Q: The target is the C-terminal region of a TonB protein from Flavobacteriaceae.

Target sequence: MKYSVFTILLFFISISLSQDTISVDSQSTYPVYRGCDKDMTNEELKRCSKKKIMNFIKMSFDTGIADVALPLEKSTQFRLDFIINKKGKVEQVNAKANHRAIAIEAIRVTKRLPKFKKPGTENDEAVDTPFSMLMTIYF

Starting minibinder: MTPLERYLAILEYAAARSKNGGPPHLIGAIISDSLDLTDEELEKVNKRMDEIVATDPNWFSVSEEEAQ

Here is the predicted structure of the unmutated complex.
Amino acid sequence: MKYSVFTILLFFISISLSQDTISVDSQSTYPVYRGCDKDMTNEELKRCSKKKIMNFIKMSFDTGIADVALPLEKSTQFRLDFIINKKGKVEQVNAKANHRAIAIEAIRVTKRLPKFKKPGTENDEAVDTPFSMLMTIYF
Amino acid sequence: MTPLERYLAILEYAAARSKNGGPPHLIGAIISDSLDLTDEELEKVNKRMDEIVATDPNWFSVSEEEAQ
Repeated sequence: MKYSVFTILLFFISISLSQDTISVDSQSTYPVYRGCDKDMTNEELKRCSKKKIMNFIKMSFDTGIADVALPLEKSTQFRLDFIINKKGKVEQVNAKANHRAIAIEAIRVTKRLPKFKKPGTENDEAVDTPFSMLMTIYF
Repeated sequence: MTPLERYLAILEYAAARSKNGGPPHLIGAIISDSLDLTDEELEKVNKRMDEIVATDPNWFSVSEEEAQ
């Protein structure tokens, strides 16, 4: 009787601790961008997806904007923030830059990102995933 | 220097130049992408950038709606 109650309490504590650690739990998956292997670790997926997204943006960015906006500069930097929604689509794009035209162009290109192969998940449920990155574009 | 320390130092340099009326310089060009930052480290860089953007009129935060 005494050991039975004690064992049950320890068992429940262990279950609770496991459930409370979702942010460090292996049950979370990062969104999978096109061409990234779904069997990668979350850190590998993050790096793979960021690298491919950065390449897409670099290839799509109209550097002719820089001739007007930053005629004396060899490069520009900007920050992108967006949400990868439960369907894997990019939405709620924001850009920060030291020229408004650069920020607008960065948003335009980011909105053209194709749908992700898979959204992020927590406990096998699709979730919205915030995404942030810093980029440099060379003219 | 760690990647985090490098990114923060470049941000402080760019902020100082902007306050003195200078454009961003090529020092920003030696910063590659944020690929080597952990999420925690990226949060620190982003927090500092948010502070700079909030006080420096030469930096812009543009939403998707504002960009149309």

A: Every structure here is modelled, and each effect on binding is a computed judgment of that model, not a measurement.

Q: What does Ser34Thr/Asp36Glu do to the binder?

A: The pair is predicted to be neutral, so the starting design remains the parent, the design to beat. Thr34 keeps serine's hydrogen bond to the backbone of target Leu134. The pose shifts, and Glu36 loses aspartate's salt bridge to target Arg47, suggesting that this bridge is dispensable.

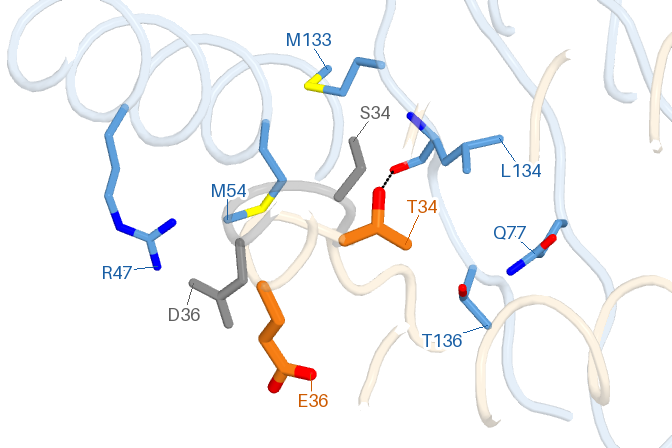
Ser34Thr/Asp36Glu near target Arg47 and Leu134, with old side chains gray, new ones orange and target residues blue. These views use one predicted model apiece and draw its polar contacts as dashes; some don't hold up in repeat predictions, and the text doesn't count them.

Q: What about Asn58His/Ser63Glu?

A: Predicted affinity holds steady, and the parent stays. Loop position 58 only skims the target with either residue. Glu63 gains a hydrogen bond to target Asn94, but the binder's Asp50 loses its salt bridge to target Lys96, perhaps offsetting it.

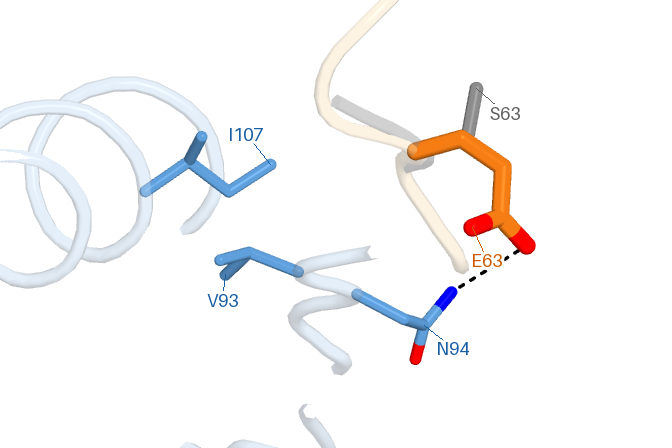
Ser63Glu beside target Val93, Asn94 and Ile107.

Q: How does Leu26Glu/Gln68Pro fare?

A: It ties with the parent in silico and is not kept. Neither residue at loop position 26 settles against the target in this pose. The terminal Pro68 rests on target Ile104, with no evident gain.

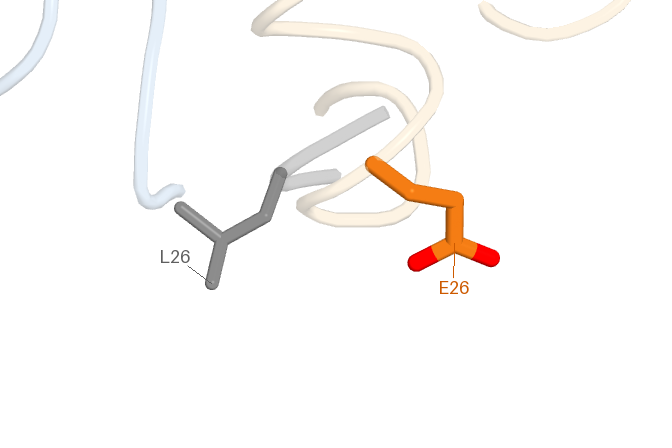
Leu26Glu, with the old binder laid onto the new pose and no target residue close enough to draw.

Q: And Ser32Leu/Asp36Gly?

A: The calculation disfavors it. Leu32, in the first strand, only grazes target Thr136, as serine did, and Gly36 gives up the bridge to target Arg47. Since Glu36 lost that bridge harmlessly, glycine's flexibility or leucine's bulk may matter more.

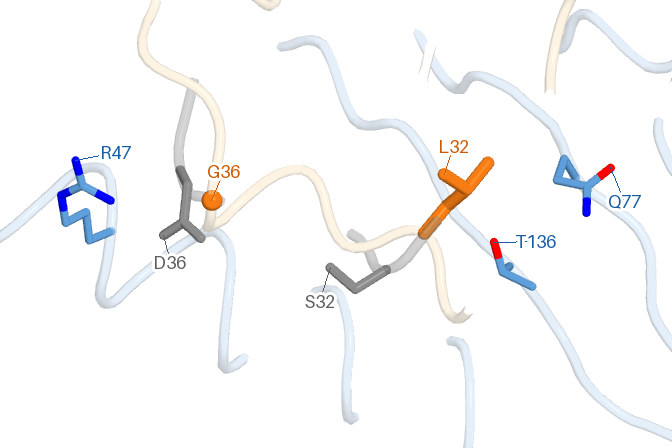
Ser32Leu/Asp36Gly with target Arg47, Gln77 and Thr136.

Q: What happens with Asn46Trp/Ala67Val?

A: Predicted affinity decreases, and the model cannot place the variant reliably. In the parent, Asn46 of the second helix hydrogen-bonds to target Arg79 and Ser132, while Ala67 nestles against target Ile104 and Ile107. Larger side chains could crowd either spot.

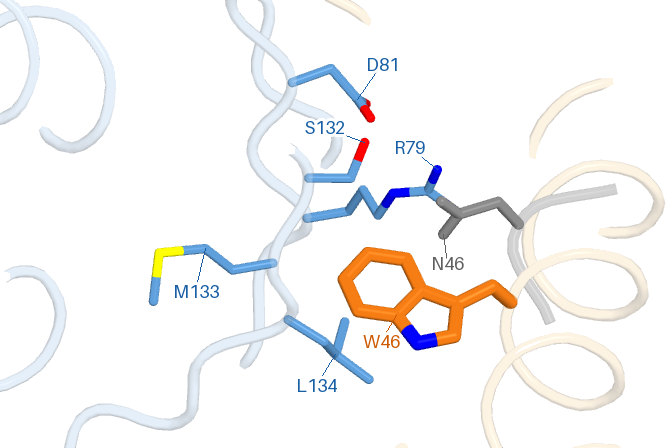
Asn46Trp near target Arg79, Ser132 and Leu134.

Q: How does Asp33Asn/Asp36Asn/Leu42Tyr compare?

A: It is inferior by the score, and its placement is uncertain. The changes remove the loop charges that paired with target Lys58 and Arg47, and enlarge a helix residue lying against target Ser132 and Leu134. Their effects cannot be separated.

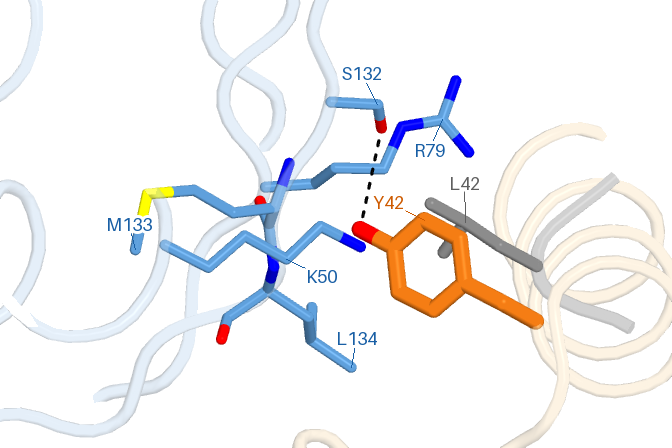
Leu42Tyr near target Lys50, Ser132 and Leu134.

Q: What comes of Asp36Tyr/Met49Asp?

A: It is predicted to be strongly deleterious, with no dependable pose. Met49, in the second helix, lay against target Arg79 and Leu134. A short, charged aspartate probably cannot replace that greasy contact, though Tyr36, which replaces the partner of target Arg47, may contribute.

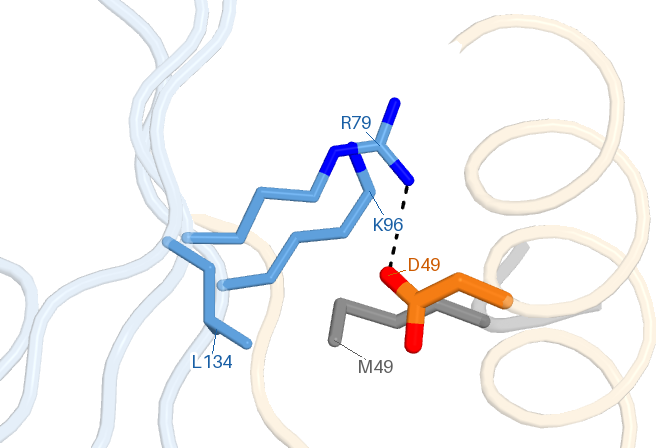
Met49Asp with target Arg79, Lys96 and Leu134.

Q: And Trp59Met/Val62Glu?

A: Predicted affinity decreases sharply, and the docking becomes unreliable. The parent's Trp59 covers target Ala97 and Asn98. Its Val62 pairs with the target strand at Ala95 and tucks against target Ala103 and Ile107, a nonpolar spot likely to resist a charge. Either change could be responsible.

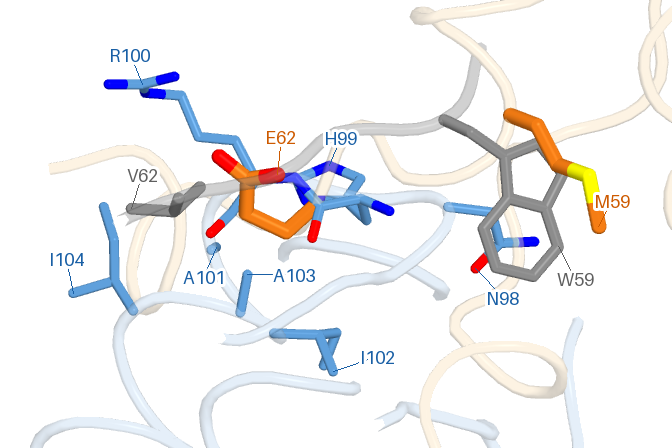
Trp59Met/Val62Glu near target Asn98, Arg100 and Ala103, with the variant laid onto the earlier design's pose.

Q: What does Asp33Gly/Ser34Asn do?

A: The calculation strongly favors it, and it becomes the parent. Gly33 surrenders the salt bridge to target Lys58, while Asn34 adds backbone-to-backbone pairing with target Leu134. The pose shifts, and in the binder's first helix Tyr7 now bonds to target Gln77 and Ile10 meets target Gln77 and Thr136. This reseating may explain the gain.

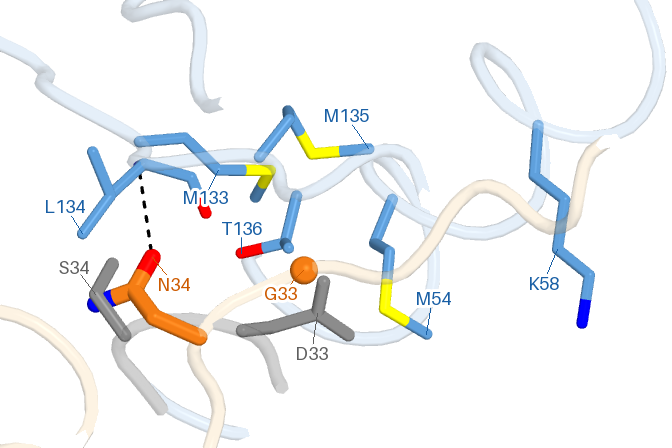
Asp33Gly/Ser34Asn near target Met54, Lys58 and Leu134.

Q: How about Gly22Arg/Asn34Trp?

A: It underperforms badly in silico. Arg22 finds no lasting partner. Trp34 leans on target Lys50, Met54 and Met133 but abandons the hydrogen bonds to target Leu134, and the binder's Tyr13 and Arg17 leave target Glu73. Position 34 seems to suit a small polar residue.

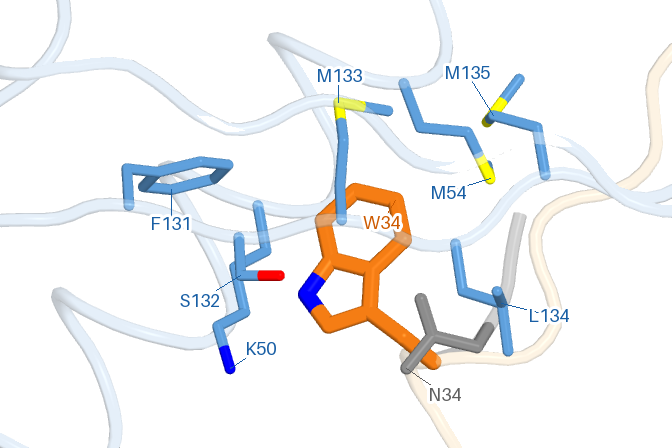
Asn34Trp among target Lys50, Met54, Met133 and Leu134.

Q: What follows from Ala14Asn/Arg17Lys/Leu26Gln?

A: The set is predicted to be deleterious. In the first helix, Asn14 loses alanine's fit against target Thr76, and Lys17 loosens contact with target Glu73. Leu26, unlike earlier, now sits among target Phe61, Thr63, Ile65 and Ile137, and glutamine leaves that largely nonpolar patch. This may be why a polar residue here was harmless only before the pose moved.

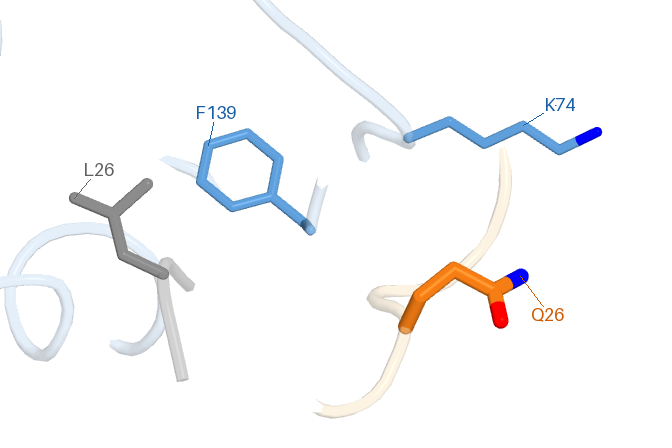
Leu26Gln near target Lys74 and Phe139, with the old binder laid onto the new pose.

Q: And Tyr7His/Ile30His/Gly33Asp?

A: Predicted affinity increases, making this the new parent. His7 hydrogen-bonds to target Gln77, His30 preserves the strand pairing with target Tyr138, and Asp33 restores the bridge to target Lys58. The binder's Ile31 and Ser32 also gain contacts, although Asn34 loses its backbone pairing. No single change can be credited.

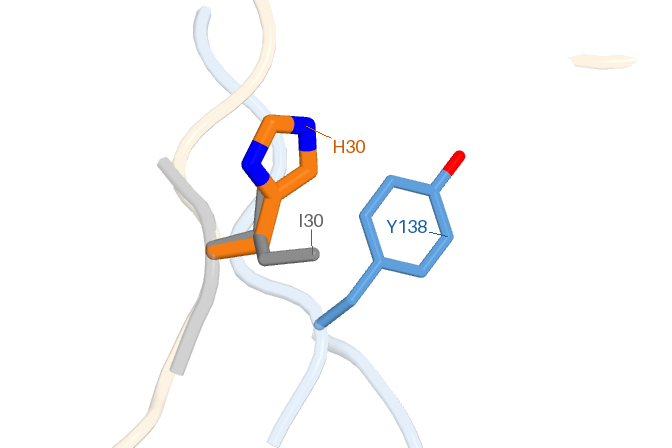
Ile30His against target Tyr138.

Q: What is the effect of Leu11Val/Phe60Arg?

A: It is far inferior by the score, with no trustworthy placement. Leu11 only brushed target Gln77, but Phe60 paired its backbone with target Ala97 and lay across target Asn98, His99 and Arg100. Arginine might be repelled there, or valine might weaken the binder's first helix.

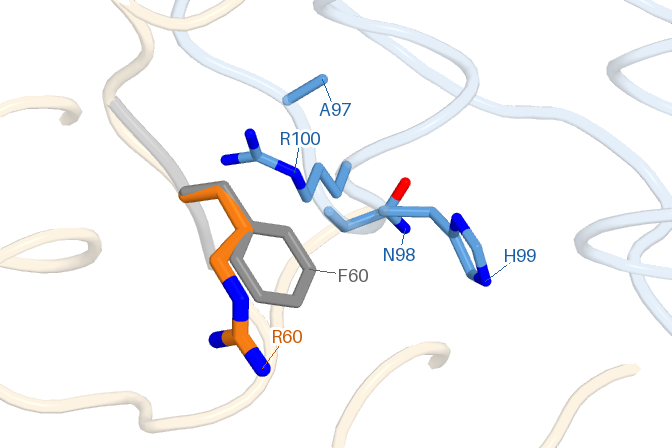
Phe60Arg near target Ala97, Asn98, His99 and Arg100.

Q: How does Arg17Asn/Ser63Arg do?

A: The calculation is indifferent, so the parent stands. Asn17 loses arginine's hydrogen bond to the backbone of target Leu72, and Arg63, like serine, hardly reaches target Asn94. Both positions appear tolerant.

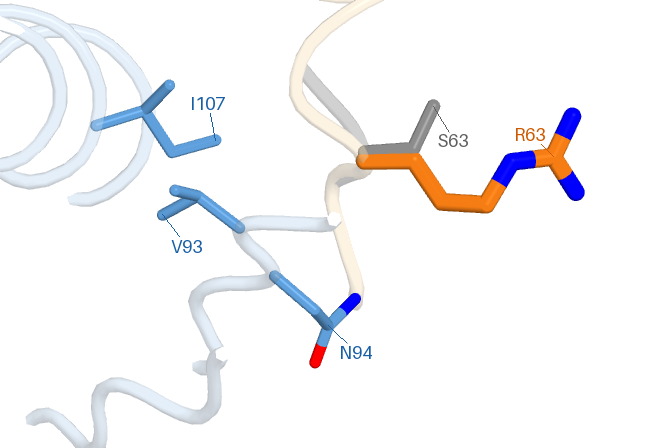
Ser63Arg beside target Val93, Asn94 and Ile107.

Q: What about Asn34Ser/Asp56Asn?

A: It outperforms the parent in silico and replaces it. Asn34 was by now merely touching target Leu134, whereas serine regains a hydrogen bond to that residue's backbone. That plausibly helps, but a role for loop position 56 cannot be excluded, although neither residue there holds on to the target.

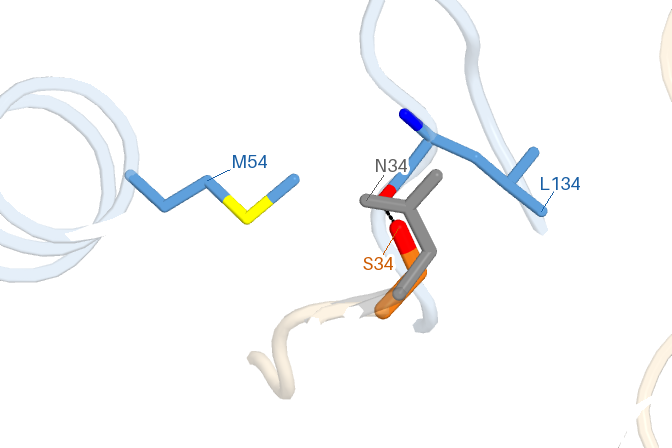
Asn34Ser with target Met54 and Leu134.

Q: And Pro24Ile/Ile27Lys/His30Gly?

A: These changes are predicted to be neutral and are not carried forward. Ile24 keeps proline's place against target His99, Ile102 and Phe139, and the backbones of Ile24 and Lys27 add bonds to target Asp67 and Thr63. Gly30 still pairs with target Tyr138 but has no side chain to rest on it, so gains and losses may cancel.

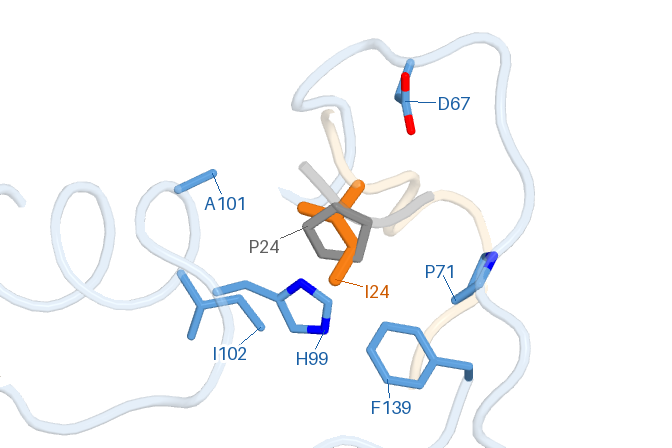
Pro24Ile among target Asp67, His99, Ile102 and Phe139.

Q: What does Leu11His/Ile27Gln do?

A: Predicted affinity decreases steeply. Neither position touches the target much, before or after, so their own contacts do not explain it. The pose shifts, and the binder's His7, Ile10 and Tyr13 lose interactions with target Gln77, Thr136 and Lys74. Leu11 may help position that helix, though it is never changed alone.

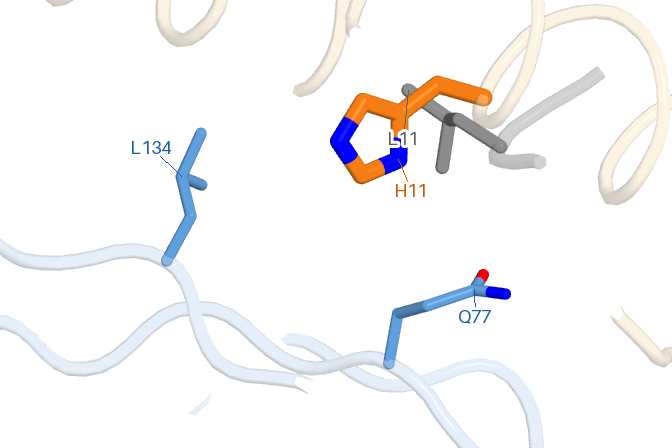
Leu11His near target Gln77 and Leu134.

Q: Which design is best overall?

A: The one produced by the Asn34Ser/Asp56Asn round, which is far superior to the start by the score and has a confidently modelled interface. Positions 33 and 34 have returned to their original residues, so the net changes are Tyr7His/Ile30His/Asp56Asn.

Final sequence: MTPLERHLAILEYAAARSKNGGPPHLIGAHISDSLDLTDEELEKVNKRMDEIVATNPNWFSVSEEEAQ

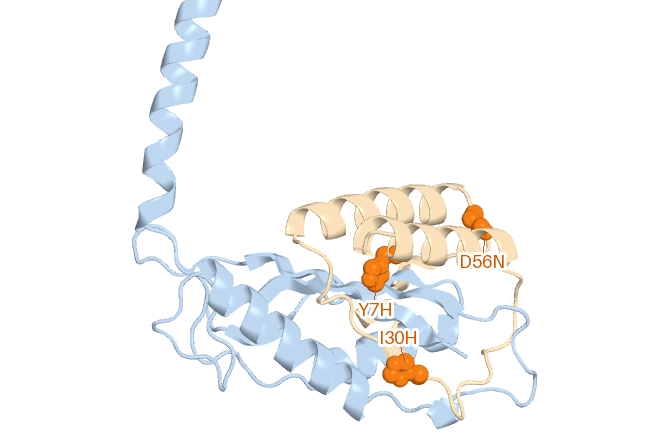
The whole final complex, with the target pale blue, the binder pale orange and side chains that differ from the start as orange spheres.

Q: What does this target want from a binder?

A: The predictions favor backbone pairing in two places: binder residues 30 and 32 with target Tyr138 and Thr136, and binder residues 60 to 64 with target Val93 to Ala97. Around these they favor hydrophobic side chains, namely binder Leu26 and Ile31 near target Phe61, Leu42 near target Leu134, Met49 along target Arg79, and Trp59, Phe60 and Val62 along the target's Ala97 to Ile107 stretch.

Among polar contacts, the favored design has a small hydrogen-bonding residue at binder position 34 for target Leu134, Asn46 for target Arg79 and Ser132, and acids at 33, 39 and 50 facing target Lys58, Lys46 and Arg79. Its first helix lies against the target through His7, Ile10, Tyr13 and Ala14, while positions 17 and 63 allow variety.

The calculations argue against bulky aromatics at binder positions 34, 42 and 46, charges at 49, 60 and 62, a polar residue at 26 once it is engaged, and replacing Leu11. Each of these lessons is an inference from changes made in combination.